User: The target is an HTH araC/xylS-type domain-containing protein from Methylocystis bryophila.

Target sequence: MARTTSSALPIRPTAVFVRGAYALIEANYQKELSITDISAALEIGPYHLMREFRRHIGIPMQALQSQFRVEFGKKLLRQGLPVAEVSLEAGFADQGHFTKRFREIVGAPAAAYQRNSQGVGA

Starting nanobody, numbered sequentially along the chain: EVQLVESGGGQVETGGSLRLSCQASGSISSIVLVAWFRQRPGKEREFVATIGILYGSTTYGSSVKGRFTISRDNAKSTVYLQMNSLKPEDTAVYYCYALLDDDESWGQGTQVTVSS

Folding the sequences together gives this model.
Amino acid sequence: MARTTSSALPIRPTAVFVRGAYALIEANYQKELSITDISAALEIGPYHLMREFRRHIGIPMQALQSQFRVEFGKKLLRQGLPVAEVSLEAGFADQGHFTKRFREIVGAPAAAYQRNSQGVGA
Amino acid sequence: EVQLVESGGGQVETGGSLRLSCQASGSISSIVLVAWFRQRPGKEREFVATIGILYGSTTYGSSVKGRFTISRDNAKSTVYLQMNSLKPEDTAVYYCYALLDDDESWGQGTQVTVSS
């Protein structure tokens, strides 16, 4: 593969690629958008992207995705949807994965969270 | 800041083709990539295709790979989505998206309806 056709690559701060990855995850966290897909879309190496993302954001890209999914799940739980339905709507493979991540991030089981959010009344 | 205007949506029969256009204006030198997303009825927005500005690299969602082609015309500041072999499940509002140095921009969307 010839690499001599361009000796003057555009200079963009690494932060723009981190922000781009953040935006793609934020806009699409419910779908399977892999790190490989994101790095290809941004035209940057996946190891470079993952390293710079963690350095700038403070958590791995997959952890950010989980945080967005759980936050969306909290909204659906407050609306009264069953936990099984919430897990799938939030983009988790199954209820077990959702329940585990929810407890890790929120500090309480999803069912308990739902009861507390609805026990206050209208 | 960048404004995106989509066009080319409409109704077509199964097996048909449509070409969507996304014309960019404003501070277009700040664009890092352009993408198409779609939102099917009752579903979340999903990735369709991207084209990178630096190398013209393209990426496609698995459900459209082989049927859709993203391309660009730099002289017109326009990105195209050629959609072939359309299916009813391709019915959606299609959104153009641009990632910018400091921000992002979304078009208002264009409806594509594929009838059986």
């Amino acid at each position: 593969m010839a690499r001599t056709t361009s000796s003057a690559l555009p200079i963009r701060p690494t932060a723009v690629f981190v922000r781009g990855a953040y935006a793609l995850i934020e806009a699409n966290y419910q779908k399977e958008l892999s790190i490989t897909d994101i790095s290809a879309a941004l035209e940057i190496g996946p190891y470079h992207l993952m390293r710079e993302f963690r350095r700038h954001i403070g958590i791995p890209m997959q952890a950010l995705q989980s945080q967005f999914r759980v936050e969306f799940g909290k909204k659906l739980l407050r609306q009264g949807l069953p936990v099984a339905e919430v897990s799938l709507e939030a983009g988790f493979a199954d209820q077990g994965h959702f329940t585990k991540r929810f407890r890790e991030i929120v500090g309480a089981p999803a069912a308990a969270y739902q009861r507390n959010s609805q026990g206050v009344g209208a | 800041e960048v404004q995106l205007v989509e066009s080319g949506g409409g109704q077509v029969e199964t097996g048909g083709s449509l070409r969507l256009s996304c014309q960019a204006s404003g501070s277009i030198s700040s664009i890092v990539l352009v993408a198409w997303f779609r939102q099917r009825p009752g579903k979340e927005r999903e990735f369709v295709a991207t084209i990178g500005i630096l190398y013209g690299s393209t990426t496609y969602g698995s459900s459209v790979k082989g049927r859709f082609t993203i391309s660009r015309d730099n002289a017109k500041s326009t990105v195209y989505l050629q959609m072939n072999s359309l299916k009813p499940e391709d019915t959606a509002v299609y959104y153009c998206y641009a990632l910018l140095d400091d921000d992002e921009s979304w078009g208002q969307g264009t409806q594509v309806t594929v009838s059986s």

All structures and effects on binding here come from computational prediction, with none measured in a laboratory.

The first mutant combines L33->R and S57->T. Binder L33, in CDR1, rests against target A41, while S57, in CDR2, hydrogen-bonds to target E43. What happens?

Model: The pair is predicted to diminish binding, so the starting design stays. No reliable pose emerges. A long, charged arginine may suit the small nonpolar A41 poorly, but either edit could be responsible.

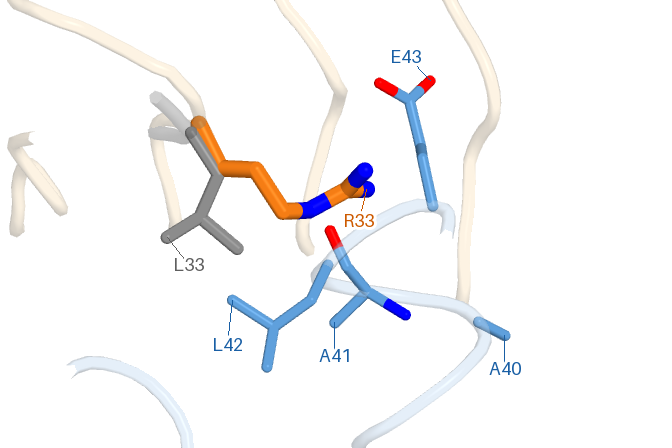
L33->R is overlaid on the earlier pose near target A41 and L42, with the old side chain gray, the new one orange and target residues blue. In every panel, a dashed line is a polar contact in that particular model; the description keeps to bonds found in a majority of the models.

User: What about L100->E with E104->T in CDR3? Binder L100 has a backbone hydrogen bond with target R19, and E104 grazes target A23.

Model: The modelled interface improves, and both edits are carried forward. E100 keeps the backbone bond, and T104 brushes R19. Elsewhere, binder T59 gains contact with target A40 and A41, and binder D101 packs against target R12. Moving a negative charge along the loop may seat it better beside these arginines, though neither edit is tested alone.

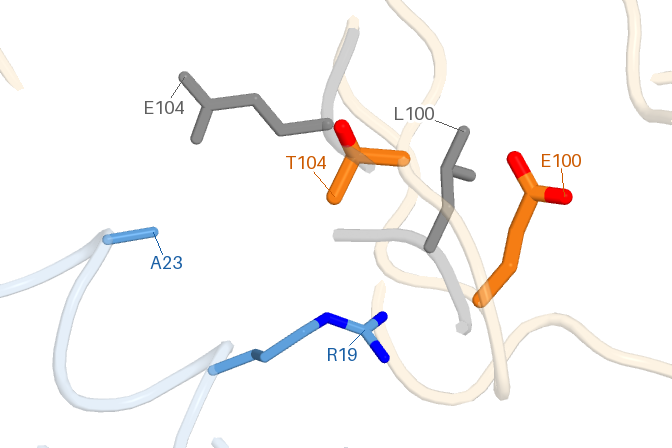
L100->E and E104->T are shown with target R19 and A23.

User: Binder G52, in CDR2, lies just within reach of target A41 and E43. How does G52->P fare?

Model: The modelled interaction gets much weaker, with no dependable pose, and glycine stays. Proline adds bulk and restricts the backbone, and either could disturb the loop that holds E43.

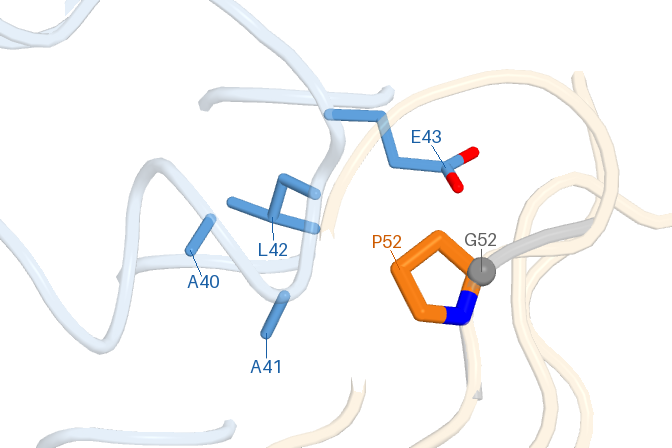
G52->P is overlaid on the earlier pose beside target A41 and E43.

User: Binder Y55 leans on target E43 and shares a backbone hydrogen bond with it. What does Y55->R do?

Model: The predicted effect is negative, so the edit is dropped. R55 retains both contacts and adds a hydrogen bond to the backbone of E43. It forms no salt bridge despite the opposite charges, and the contacts do not explain the decline.

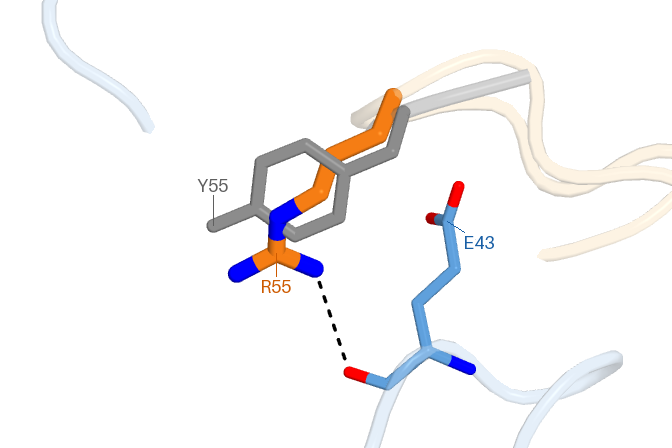
Y55->R is shown beside target E43.

User: Next come I31->L and G52->Y. Binder I31 makes a backbone hydrogen bond with target R12, and G52 skims target A41 and E43.

Model: This mutant is expected to be a far weaker binder than the best design so far, and it cannot be placed reliably. Together with the proline result, this suggests that position 52 has little room or needs glycine's flexibility, although I31->L may contribute.

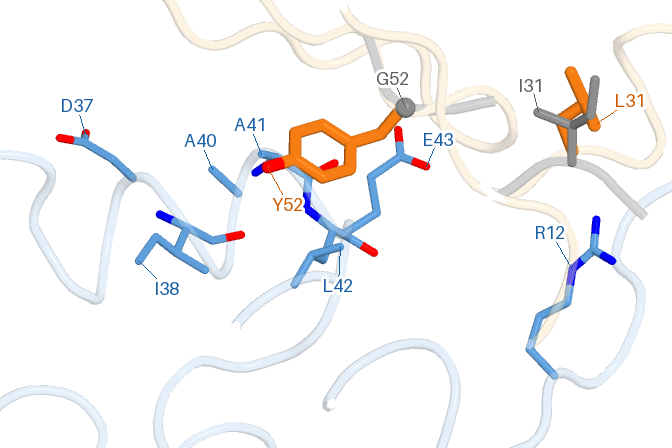
I31->L and G52->Y are overlaid on the earlier pose near target R12, A41 and E43.

User: Binder Y97, at the base of CDR3, has only a glancing contact with target A23. What follows from Y97->V?

Model: The modelled interface deteriorates sharply, leaving no trustworthy pose, and tyrosine stays. So light a contact hardly explains this. The aromatic ring may instead support the nanobody's own binding surface.

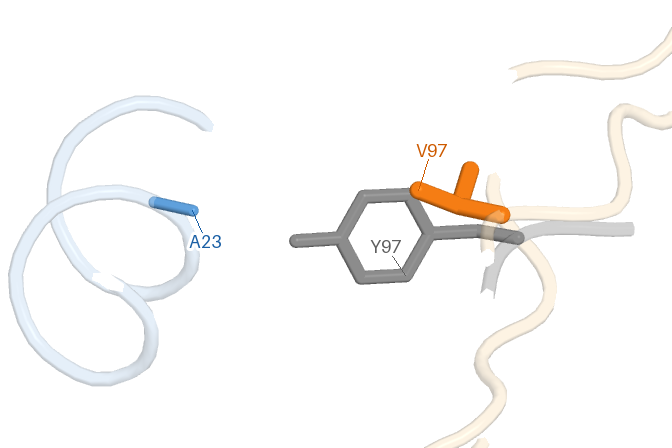
Y97->V is shown near target A23.

User: How about L33->I with T104->G? Binder L33 now sits against target A41 and L42, and T104 just reaches target R19.

Model: They are predicted to diminish binding greatly, and neither is kept. The pose becomes uncertain. Isoleucine branches closer to the backbone than leucine and may fit this patch badly, while glycine may loosen CDR3. Their effects cannot be separated here.

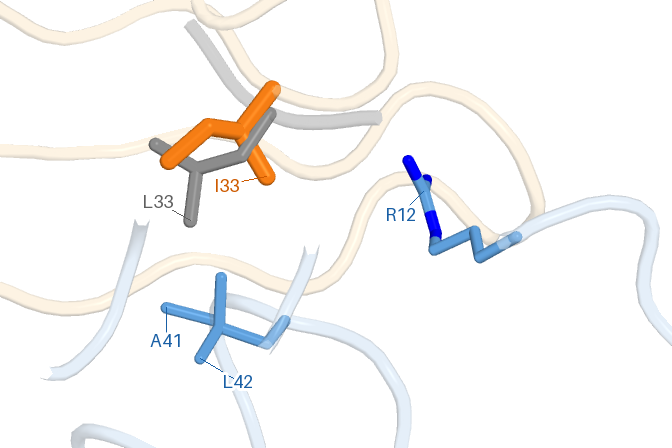
L33->I is shown with target R12, A41 and L42.

User: Binder D102 makes marginal contact with target R19. What is the effect of D102->Y?

Model: It is predicted to boost binding, making this the best design so far. Y102 packs against target P13, although binder T59 loses its contact with target A40. Aromatic rings often stack well on proline, which probably offers more than the aspartate's loose approach to arginine.

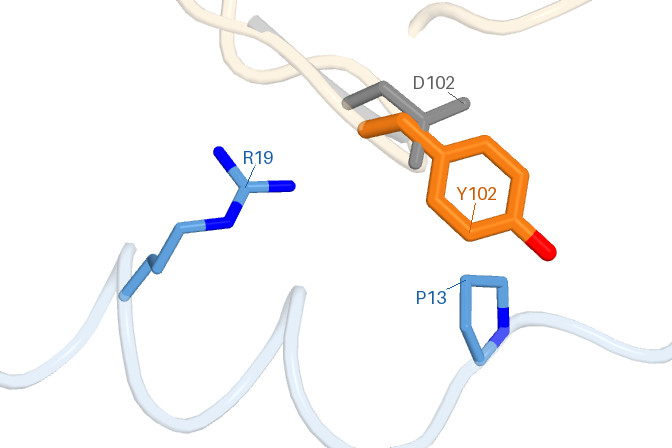
D102->Y is shown with target P13 and R19.

User: Now consider S57->Y and Y102->V. Binder S57 holds target E43 through packing and both backbone and side-chain hydrogen bonds, while Y102 lies against target P13.

Model: The modelled interaction gets weaker, so both edits are discarded. Y57 keeps the packing and backbone bond but loses the side-chain bond. V102 leaves P13 and only grazes target R19. Either loss could account for the decline.

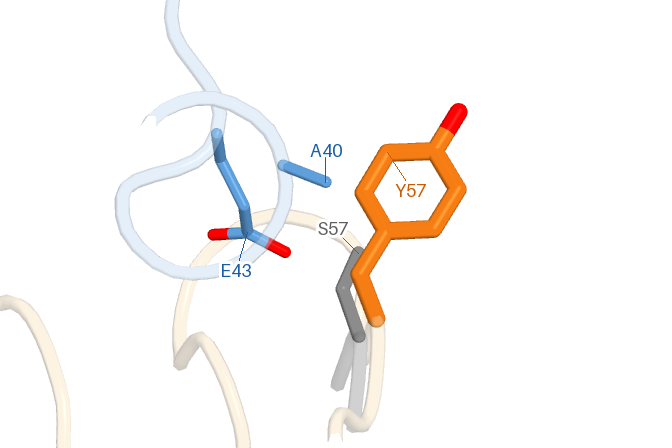
S57->Y is shown with target A40 and E43.

User: What of L54->N with D101->E? Binder L54 touches target L9 and P10 and has a backbone hydrogen bond with E43. Binder D101 forms a salt bridge with target R12, touches P13 and has a backbone bond with R19.

Model: Predicted binding is essentially unchanged, and the best design so far stands. N54 keeps its contacts apart from P10. E101 preserves the aspartate's interactions and also packs against R12, while binder Y55 reaches L9. The polar links all survive, which may be why little changes.

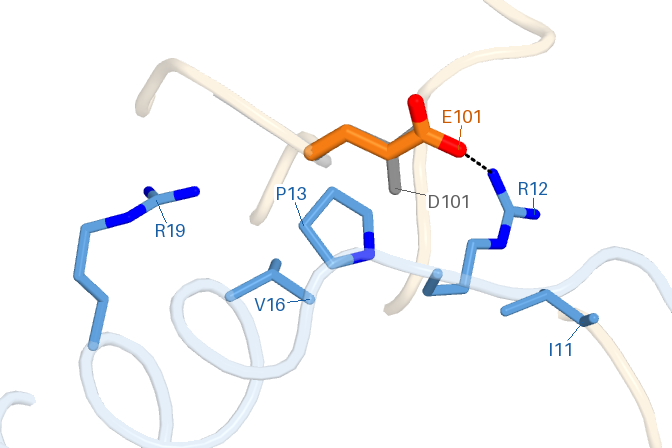
D101->E is shown with target R12, P13 and R19.

User: Binder T59, in CDR2, contacts target A41. How does T59->L turn out?

Model: The predicted effect is positive, and the edit joins the best design so far. L59 spans target D37 and A41, though binder L33 no longer packs against A41. The longer nonpolar side chain probably covers this helical surface more fully than threonine does.

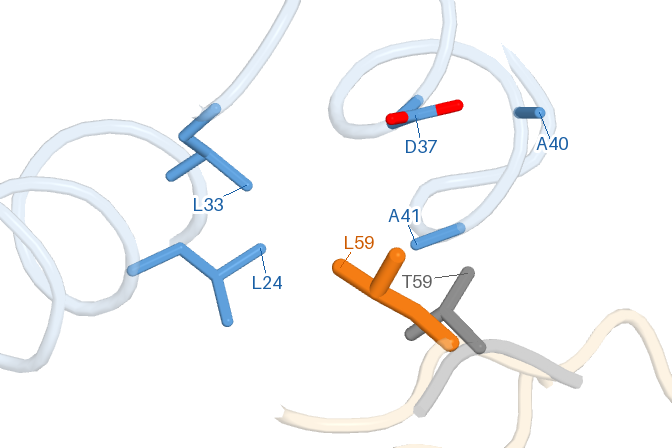
T59->L is shown with target D37, A40 and A41.

User: And L54->A alone? Binder L54 currently touches target L9 and has its backbone bond with target E43.

Model: The predicted effect is neutral, so leucine stays. A54 maintains both contacts. Binder Y55 picks up L9, while framework residue E44 loses touch with target F72. Leucine's bulk appears dispensable here.

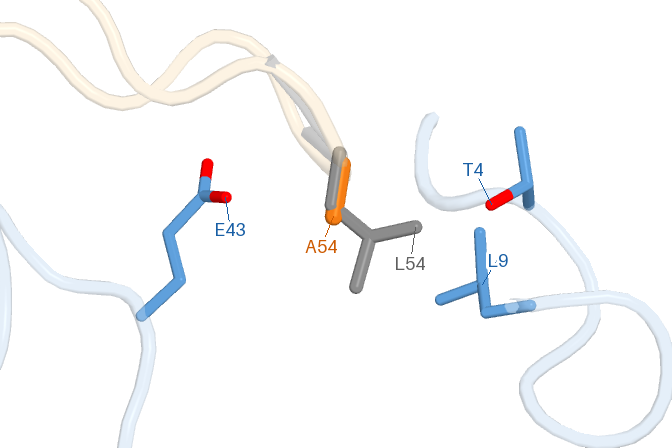
L54->A is shown with target T4, L9 and E43.

User: Suppose that same L54->A edit comes with I28->T. Binder I28, in CDR1, has no consistent contact with the target.

Model: The modelled interaction stays about as strong, and neither edit is adopted. T28 also makes no lasting contact, and A54 again holds target L9 and E43. Position 28 seems to tolerate this edit because it lies outside the interface.

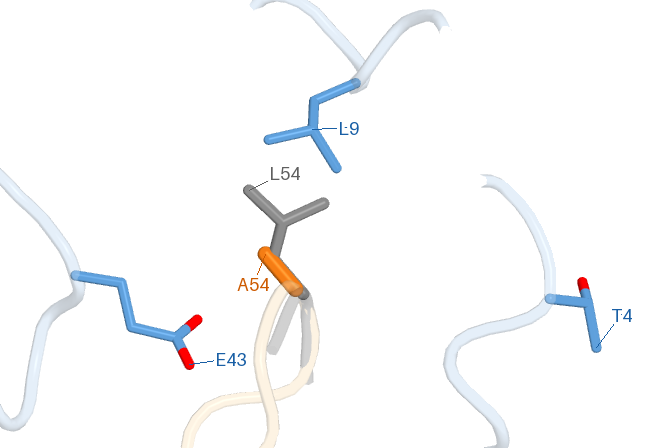
L54->A in this mutant is shown near target T4, L9 and E43.

User: Binder L99, in CDR3, nestles against target V16, R19 and G20. What happens with L99->N?

Model: The mutant is expected to be a much weaker binder and is set aside. It has no convincing pose. Target G20 lacks a side chain, likely leaving a hollow on the helix that leucine fills better than the smaller, polar asparagine.

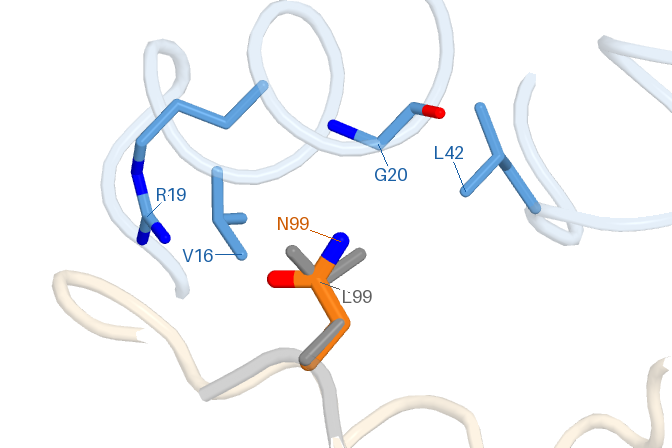
L99->N is overlaid on the earlier pose near target V16, R19 and G20.

User: What about L99->F, against those same target residues?

Model: The predicted effect is strongly negative, again without a reliable pose, so L99 remains. Being hydrophobic is apparently not enough, and the rigid ring may be too large or flat for the space.

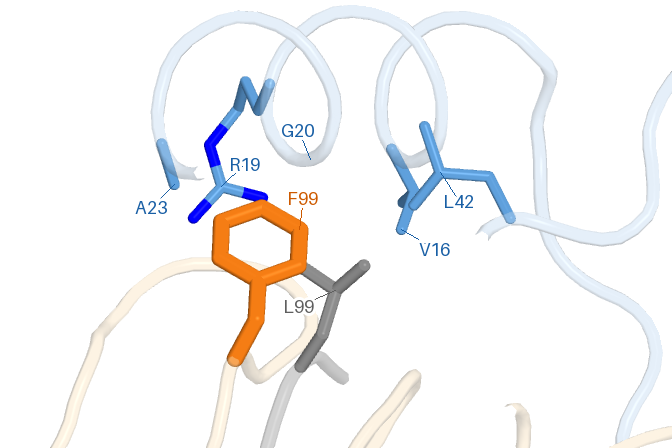
L99->F is shown with target V16, R19, G20 and A23.

User: Binder L59 lies across target D37 and A41. What does L59->R bring?

Model: The modelled interface deteriorates greatly, and leucine is retained. R59 keeps both contacts and forms a salt bridge with D37. Binder E44 and E46 gain salt bridges with target K75 and K31 respectively, and binder L33 regains A41. However, hydrogen bonds disappear between binder S30 and target R12, binder E44 and target Y29, and binder T104 and target R19. Accommodating arginine may shift the whole nanobody, at a cost the new charge pairs do not repay.

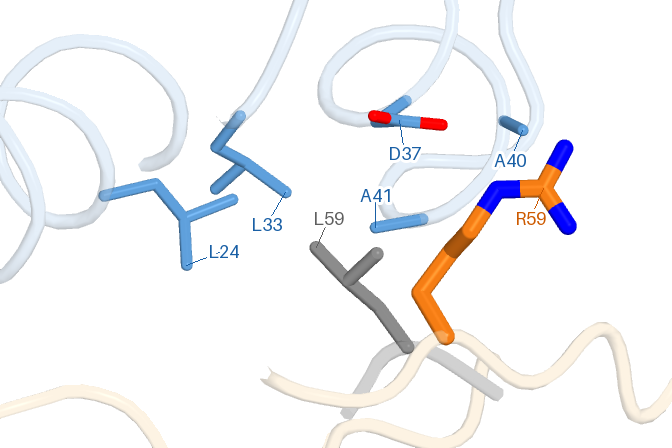
L59->R is shown with target D37, A40 and A41.

User: How do L54->G and Y55->R behave together? Both binder positions have backbone bonds with target E43, with L54 resting on target L9 and Y55 on E43.

Model: Predicted binding holds about level, and the pair is not taken up. Both backbone bonds persist and R55 still leans on E43, but G54 loses L9, and binder E44 loses its bond to target Y29. Since Y55->R alone is unfavorable in an earlier design, glycine may help accommodate it, though the intervening edits could also matter.

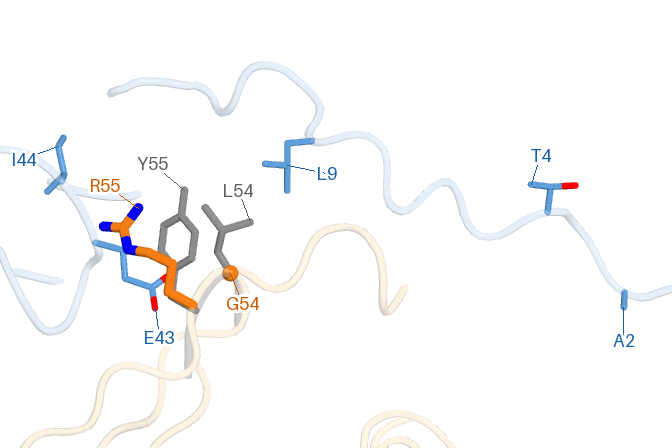
L54->G and Y55->R are shown with target L9 and E43.

User: Which design is best overall, and what does this target want from a binder?

Model: The best carries T59->L, L100->E, D102->Y and E104->T. It is expected to be a much stronger binder than the starting nanobody, and its interface is predicted with confidence.

Final sequence: EVQLVESGGGQVETGGSLRLSCQASGSISSIVLVAWFRQRPGKEREFVATIGILYGSTLYGSSVKGRFTISRDNAKSTVYLQMNSLKPEDTAVYYCYALEDYDTSWGQGTQVTVSS

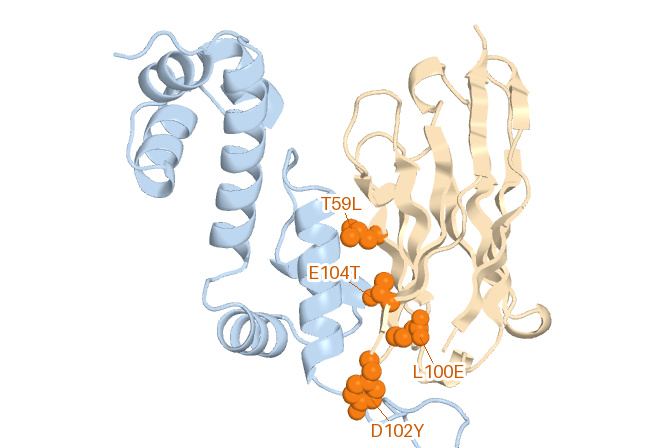
The whole final complex shows the target in pale blue and the binder in pale orange, with side chains that differ from the start as orange spheres.

The predictions favor a binder anchored by backbone hydrogen bonds to three charged target residues: R12 through binder positions 29 to 31, E43 through 54 to 57, and R19 through 100, 101 and 103. Among binder side chains, they favor an acid at 101 to pair with target R12, tyrosine at 102 against target P13, and E100 together with T104 near target R19. Serine at 57 also bonds to target E43, though its contribution is never isolated.

Against the target's helices, the predictions favor leucine: at binder position 99 against V16, R19 and G20, at 59 across D37 and A41, and probably at 33 against L42. Framework F37 and F47 add packing around target A27 but are never varied. Binder G52 and Y97 are best kept despite their light contacts, whereas position 54 is permissive.

The predictions argue against bulk at 52, a polar or aromatic replacement at 99, and arginine at 55 or 59 merely because a target acid lies nearby.